The target is a bacterial transcription activator effector binding domain-containing protein from Gammaproteobacteria: MELKTTHVGKVLTIERYLSIPEVGPESIVCCAKAYDTAKSLGLSIEGPWHFISFGIPRDTKTQFQVKFCLPVSGTSNELQSQDIKFEFLGPFYCASRNFQGNLNQLFELGYKPLVEEINNLNSTYTGESREVYHAWEGPESESNIVEIQFGLFRE

The starting design is a 69-residue minibinder: MKKFFDLFDGEGENDYPPFWSLFNLVAYRLRKRGIDDPTEEEIEEEFEEVVEEYIDVLEGLLDNYEERR

Computed backbone of the complex, before any changes:
Amino acid sequence: MELKTTHVGKVLTIERYLSIPEVGPESIVCCAKAYDTAKSLGLSIEGPWHFISFGIPRDTKTQFQVKFCLPVSGTSNELQSQDIKFEFLGPFYCASRNFQGNLNQLFELGYKPLVEEINNLNSTYTGESREVYHAWEGPESESNIVEIQFGLFRE
Amino acid sequence: MKKFFDLFDGEGENDYPPFWSLFNLVAYRLRKRGIDDPTEEEIEEEFEEVVEEYIDVLEGLLDNYEERR
């Protein structure tokens, strides 16, 4: 676990309100749309995808806010879409863990150790979580790198 | 008609990004069970198991968040 403040900066963002089962299929659509928009506007992609969630529920029906964010550079471009916008992702204090390897171990070697360490710190979760896709080669690859981040209140 | 695993066939030949980790995990688990052409019911059943595990792993964190107010 690493405690840090991230500074992602300018992103293209698509926002959705989704239940947990809807996030997967919708992420495909949203990421393709954001990527295609970045290319059509001549933007440079400056970093990995950030999937940001607010208030993840304990059930499969409650909808929560999800943002699909693509870091970009290139200023002064105007978006003509109501669905995609520029956003500035400012300081984000979080507990972080990088997961690399086979996705079957995502919970045991990624999420579970991170949640346990946070609970041992007596830290308060803000309700904002992120997955940062540093390297992605497909569901069966052992070379995927996903960083899990949980937002914390300082102190 | 696209098959389920065709959704994940984007390596090297297109600029499409990854998609949500848990959705990829469903694909992984179905493949490990030897289900190469899953039905909608098989996909939904596996997804329900993955989501249940996800919620369970987050339980302590979600309790912390809800108690804060």
């Amino acid at each position: 676990m690493e405690l840090k403040t991230t500074h992602v900066g300018k992103v293209l963002t698509i926002e959705r309100y989704l239940s947990i089962p809807e996030v997967g299929p919708e992420s495909i659509v949203c990421c393709a749309k954001a990527y295609d928009t970045a290319k059509s506007l001549g933007l440079s992609i400056e970093g990995p995808w950030h999937f940001i969630s607010f208030g993840i529920p304990r059930d499969t029906k409650t909808q929560f806010q999800v943002k699909f964010c693509l870091p970009v550079s290139g200023t002064s471009n105007e978006l003509q879409s109501q669905d995609i916008k520029f956003e500035f992702l400012g300081p984000f204090y979080c507990a972080s863990r990088n997961f690399q390897g086979n996705l079957n171990q995502l919970f045991e070697l990624g999420y579970k150790p991170l949640v346990e360490e946070i609970n041992n710190l007596n830290s308060t979760y803000t309700g904002e979580s992120r997955e940062v896709y540093h390297a992605w080669e497909g569901p069966e690859s052992e070379s995927n790198i996903v960083e899990i981040q949980f937002g914390l209140f300082r102190e | 008609m696209k098959k389920f695993f065709d959704l994940f066939d984007g390596e090297g030949e297109n600029d499409y990004p990854p998609f949500w980790s848990l959705f990829n995990l469903v694909a992984y688990r179905l493949r490990k069970r030897g289900i190469d052409d899953p039905t909608e019911e098989e996909i939904e059943e596996e997804f329900e198991e993955v989501v249940e595990e996800y919620i369970d792993v987050l339980e302590g964190l979600l309790d912390n968040y809800e108690e804060r107010r």

The binder meets the site with a loop and its second and third helices. The loop lies near the target's I28, Y35 and W49, helix 2 near its N104, W136 and P139, and helix 3 along its I20, R58, F107 and V115. All structures and outcomes here are computational predictions, not experimental measurements. Each design is compared with the template, the best design so far.

## Design 1: E53A/L61P

In helix 3, E53 rests against the target's F107, and L61 sits among its V115, I118, Y125 and F150. The model rates the swapped design less likely to bind. A53 has no stable contact, P61 touches only the target's I118 and N119, and the binder shifts. Proline tends to disrupt helices, making it the natural suspect, though the swaps are not separated.

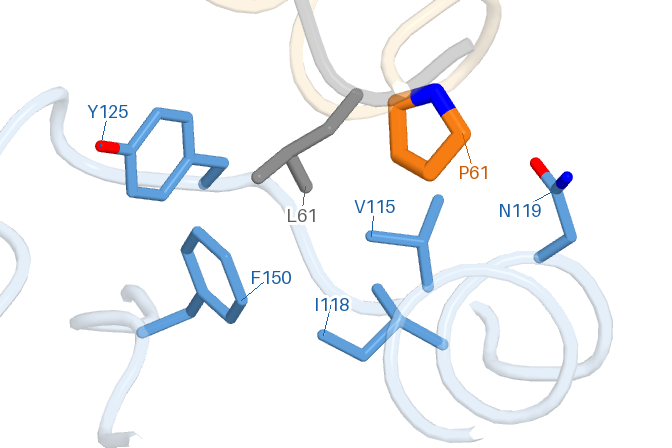
L61P beside the target's V115, I118, N119, Y125 and F150, with the old side chain gray, the new one orange and target residues blue. Each close-up shows one of several predicted models, with close polar atoms joined by dashes; the description keeps to bonds found in a majority of the models.

## Design 2: V57A

V57, also in helix 3, touches the target's F107, Y111 and K112. With alanine here, binding is more likely by the model, and this becomes the template. A57 gives up the Y111 contact, while neighboring D56 gains a salt bridge to the target's K112. A smaller, helix-friendly residue may let the helix settle more comfortably.

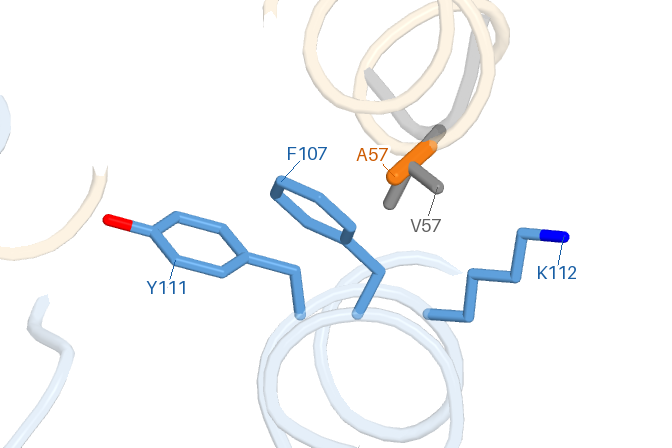
V57A with the target's F107, Y111 and K112.

## Design 3: R29L/R69L

R29 in helix 2 hydrogen-bonds to the target's N104, while R69, the last residue, has no consistent partner. The pair of leucines makes predicted binding less likely. Neither holds a contact with the target. Leucine's side chain cannot hydrogen-bond, so the lost link to N104 is a plausible cause.

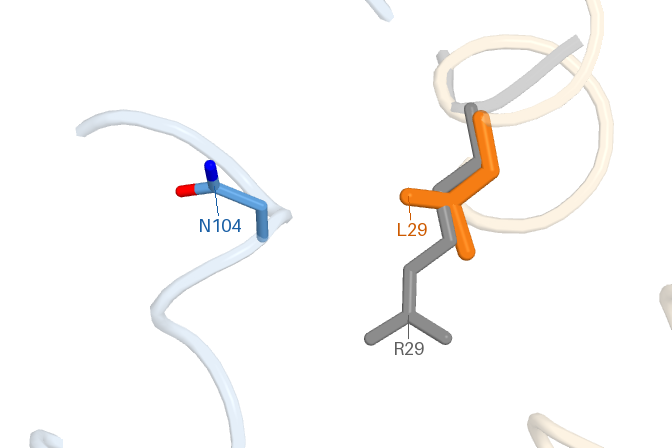
R29L next to the target's N104.

## Design 4: P18G/N24A

The loop's P18 lies against the target's Y133 and W136. N24 in helix 2 touches the target's W136 and P139, hydrogen-bonding to the former. This design is far more likely to bind, by the model, and both swaps carry forward.

G18 only grazes the target, and A24 keeps both contacts without the hydrogen bond. The binder's Y16 now nestles against the target's Y35 and I45 and makes a backbone hydrogen bond to W49. Glycine may free the loop to reseat, and alanine suits a helix, but the credit belongs to the pair.

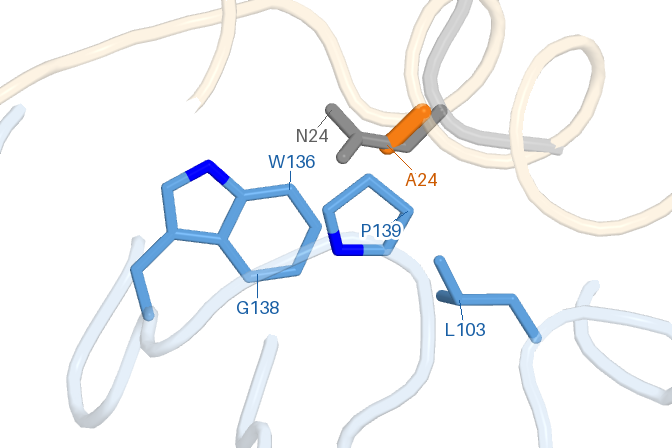
N24A with the target's L103, W136, G138 and P139.

## Design 5: F47Y/L61I

Both positions are in helix 3: F47 touches the target's P21, and L61 occupies the patch formed by its V115, I118, Y125 and F150. The model finds binding more likely, so this is the new template. Y47 retains its contact and adds hydrogen bonds to the target's backbone at P21 and G24, while I61 keeps all four neighbors. The added hydroxyl is the visible gain, though isoleucine may contribute too.

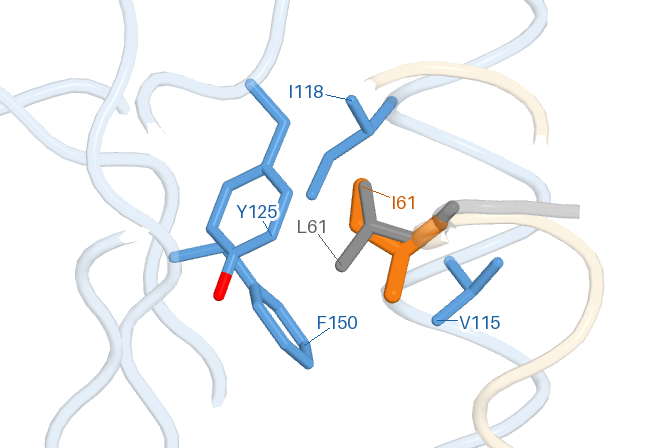
L61I among the target's V115, I118, Y125 and F150.

## Design 6: I61F

This swap puts an aromatic ring where I61 meets that same hydrophobic patch. The design is far less likely to bind, according to the model. F61 touches the same four residues, but the binder loses D56's salt bridge to the target's K112 and the hydrogen bonds from G60 and N64 to its N119. The bulkier ring probably props the helix away from these partners.

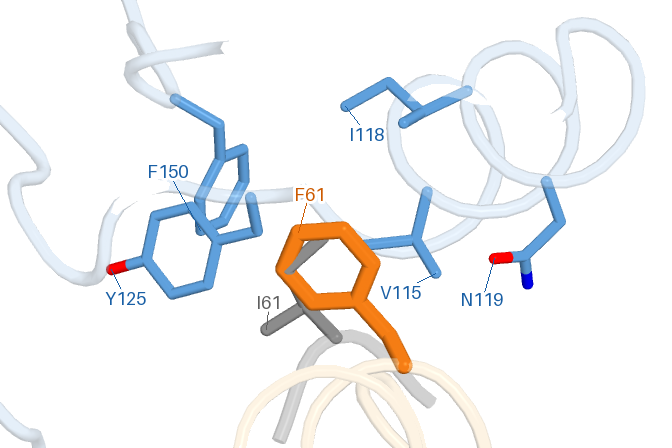
I61F with the target's V115, I118, N119, Y125 and F150.

## Design 7: F19L

F19, in the loop, contacts the target's I28, W136 and G138, with a backbone hydrogen bond to W136. Leucine leaves the binder less likely to bind in the prediction. L19 reaches only I28, and the binder's D15 and Y16 let go of the target's Y35. The broad ring seems to span this surface and steady the loop.

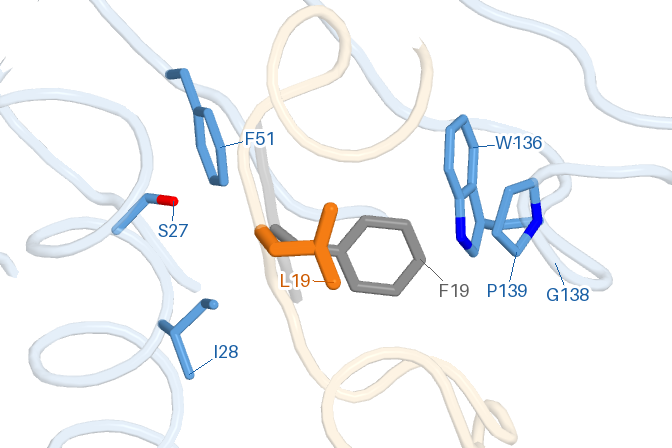
F19L near the target's I28, W136, G138 and P139.

## Design 8: L25F/E66F

L25 in helix 2 lies against the target's L103, N104 and F107, and E66 in helix 3 forms a salt bridge with its R58. By the model, binding becomes much less likely. F25 keeps only F107, F66 finds no lasting partner, and the binder moves. Crowding at 25, the lost charge pair at 66, or both could be responsible.

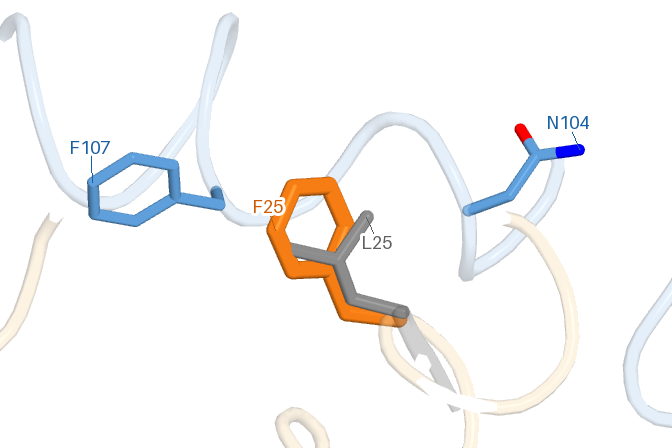
L25F with the target's N104 and F107, the old binder laid onto the new pose.

## Design 9: V51I/L62A

In helix 3, V51 touches the target's I20, while L62 leans on its R58 and makes a backbone hydrogen bond there. The model considers this design far less likely to bind. I51 reaches further, to the target's R58, D59 and T60, but A62 is left with only glancing contact. The binder's Y16 also loses its hold on the target's I45 and W49 backbone. Extra contacts at one position evidently do not ensure a better overall fit.

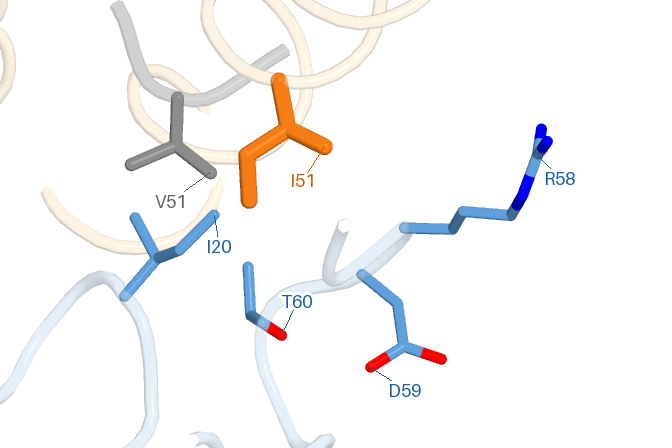
V51I with the target's I20, R58, D59 and T60.

## Design 10: Y28M

Y28 in helix 2 hydrogen-bonds to the target's N102 and lies against N102, N104 and P139. Methionine makes binding far less likely, by the model. M28 touches the target's N104, P139 and E140 but loses N102, and the binder's Y16 slips again. Tyrosine's rigid ring and hydroxyl probably suit this partly polar edge better than a flexible, nonpolar chain.

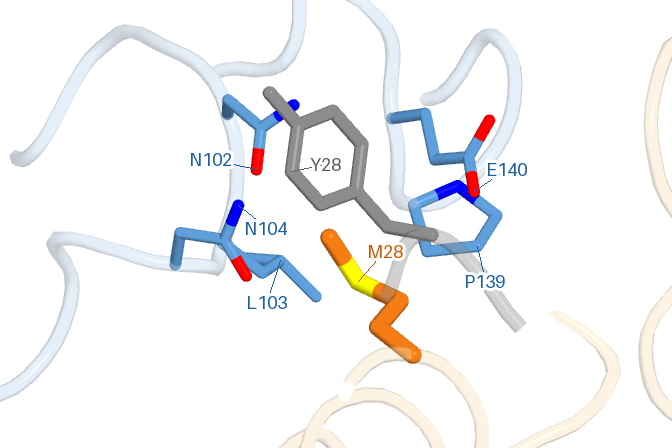
Y28M with the target's N102, N104, P139 and E140.

## Design 11: A24M/R29Q

Staying in helix 2, A24 sits against the target's W136 and P139, and R29 hydrogen-bonds to its N104. The modelled result is a design much less likely to bind. M24 adds a contact with the target's L103, Q29 has no dependable contact, and the binder's F19 loses its backbone bond to the target's W136. Methionine may crowd the spot, and glutamine may be too short to replace arginine.

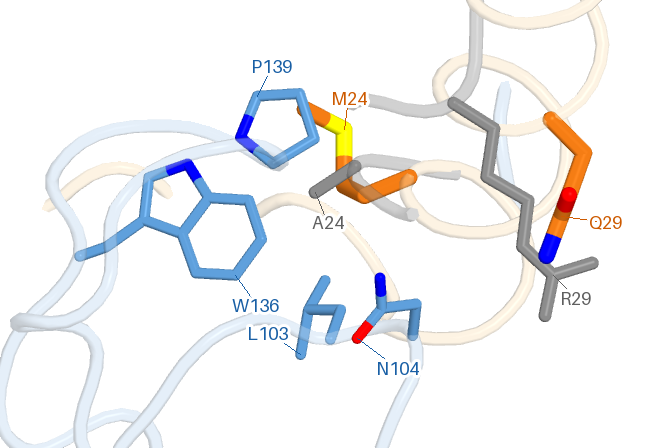
A24M and R29Q with the target's L103, N104, W136 and P139.

## Design 12: A27T/E53V

A27 in helix 2 touches the target's P139, and E53 in helix 3 touches its F107. Together the swaps make binding far less likely in the model. T27 loses its contact, V53 just brushes F107, and the binder changes position. Both new side chains branch close to the backbone, which helices tend to disfavor and which may explain the shift.

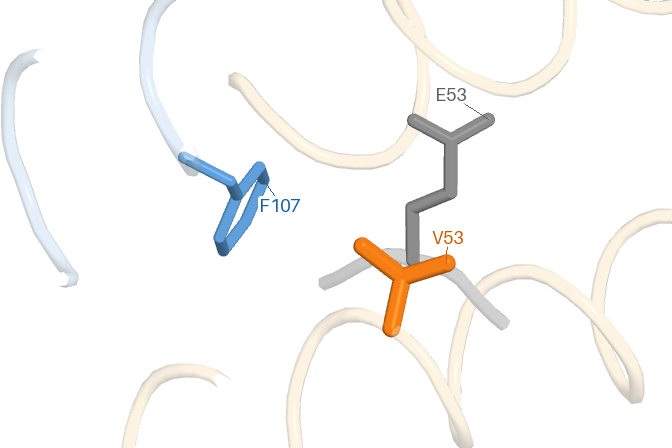
E53V beside the target's F107.

## Design 13: L62Y

L62 rests on the target's R58 and hydrogen-bonds to it through the backbone. With tyrosine, the model judges the design far less likely to bind. Y62 still touches R58, without the hydrogen bond, and little else changes. The ring may be too large here, but the contacts do not account for so big a drop.

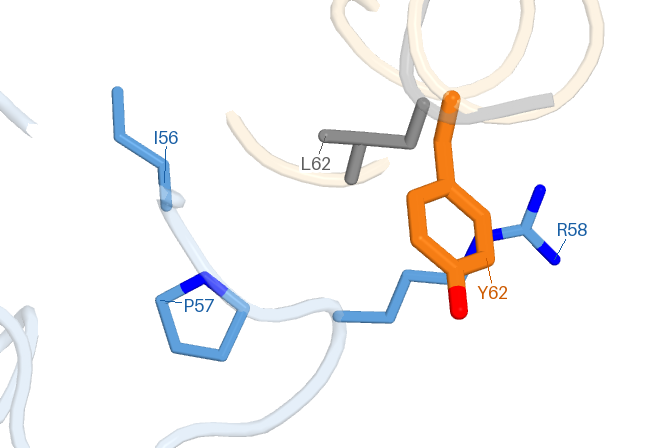
L62Y with the target's I56, P57 and R58.

## Design 14: E53V/G60N

Along helix 3, E53 meets the target's F107, and G60 makes a backbone hydrogen bond to its N119. Predicted binding is much less likely. V53 keeps the F107 contact, but N60 loses the bond and scarcely reaches N119. Glycine may permit a close approach that a side chain obstructs, although valine could share the blame.

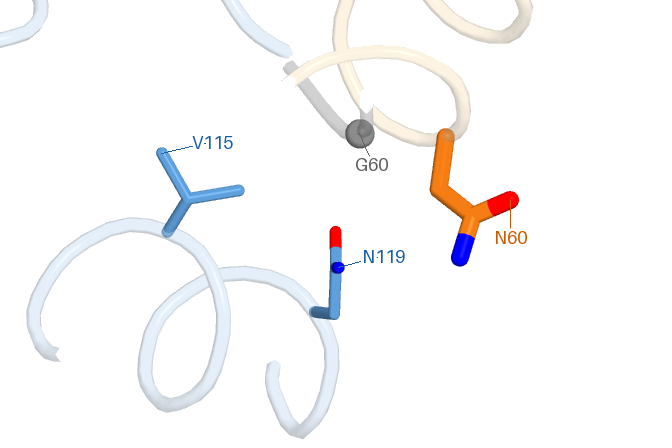
G60N with the target's V115 and N119.

## Design 15: L62I

Here L62, the residue against the target's R58, becomes its isomer. The design is about as likely to bind as the template, by the model, and leucine stays. I62 keeps the contact but not the backbone hydrogen bond. That bond therefore seems dispensable, and side-chain size is the better guess for tyrosine's effect.

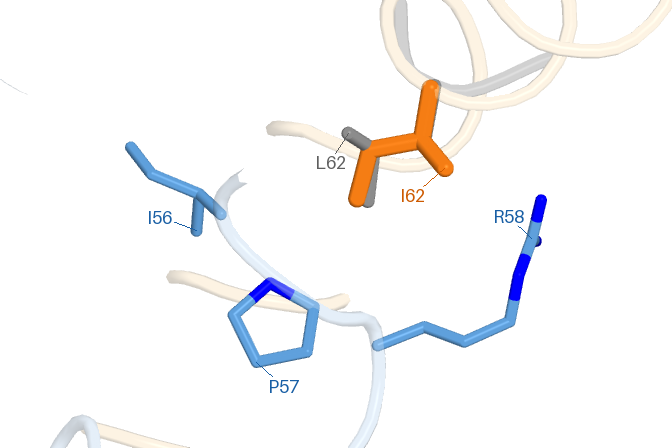
L62I with the target's I56, P57 and R58.

## Design 16: Y28S

Serine replaces Y28, which spans the target's N102, N104 and P139. The model finds this design less likely to bind, though the drop is smaller than with methionine. S28 touches P139 and hydrogen-bonds to its backbone, but reaches neither asparagine. The new bond may partly make up for the missing ring.

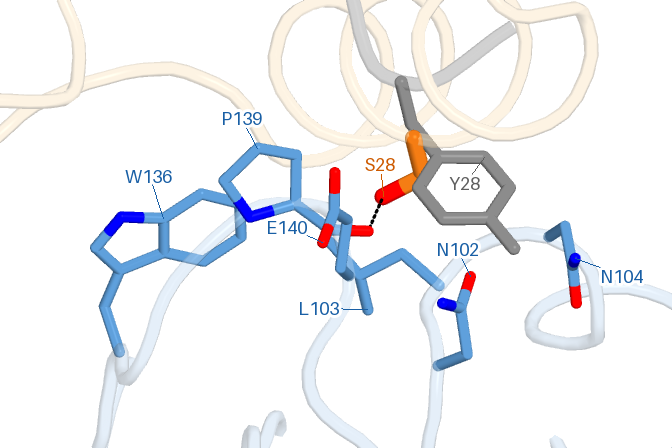
Y28S with the target's N102, N104, P139 and E140.

## Design 17: F19R/Y28M

The loop's F19 contacts the target's I28, W136 and G138, while Y28 in helix 2 bonds to its N102. This combination is less likely to bind, by the model. R19 keeps I28 and W136 but loses G138 and the backbone bond to W136, and M28 again misses N102. The drop is milder than for Y28M alone, so arginine appears to offset some of it, for reasons the contacts leave unclear.

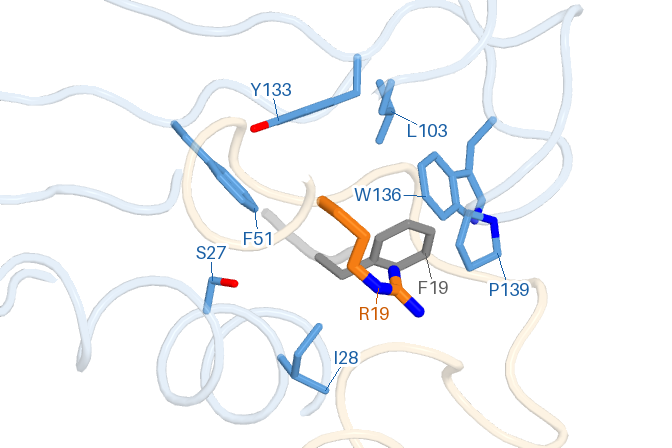
F19R with the target's I28, F51, W136 and P139.

## What this target wants

Design 5 is the best overall, carrying P18G/N24A/F47Y/V57A/L61I. The model rates it far more likely to bind than the start and is confident in its interface.

Its sequence is: MKKFFDLFDGEGENDYPGFWSLFALVAYRLRKRGIDDPTEEEIEEEYEEVVEEYIDALEGILDNYEERR

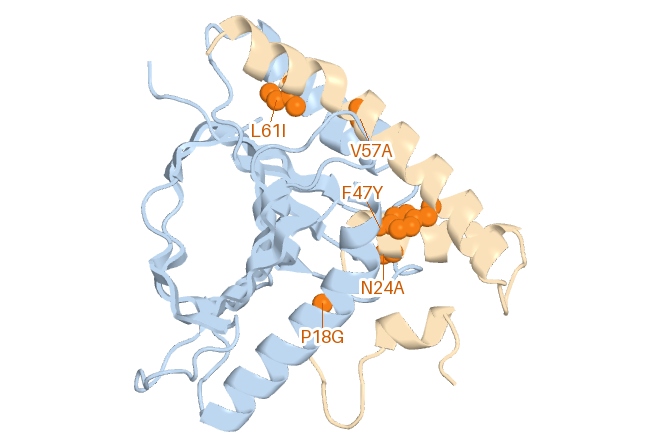
The final complex, with the target pale blue, the binder pale orange and side chains that differ from the start as orange spheres.

The predictions favor an aromatic-rich binder loop, with F19 spanning the target's I28 and W136, and Y16 seated by its Y35, I45 and W49. Many of the weaker designs disturb that seating. The binder's W20, F23, Y54 and L58 also make broad hydrophobic contact, though none is swapped here.

Small residues are favored at binder position 57 and, as a pair, at 18 and 24. Positions 61 and 62 suit leucine or isoleucine, against the target's V115 patch and R58 respectively. Around the edges, the best design uses tyrosines at 28 and 47 to combine packing with hydrogen bonds, R29 to reach the target's N104, and acidic residues at 56, 63 and 66 to pair with its K112 and R58.

The clearest things to avoid, by the model, are aromatic rings at binder positions 61 and 62 and replacing F19 or Y28. Proline at 61, extra bulk at 24, 25 or 60, and branching at 27 or 53 also look unfavorable, though each is tried only alongside another swap.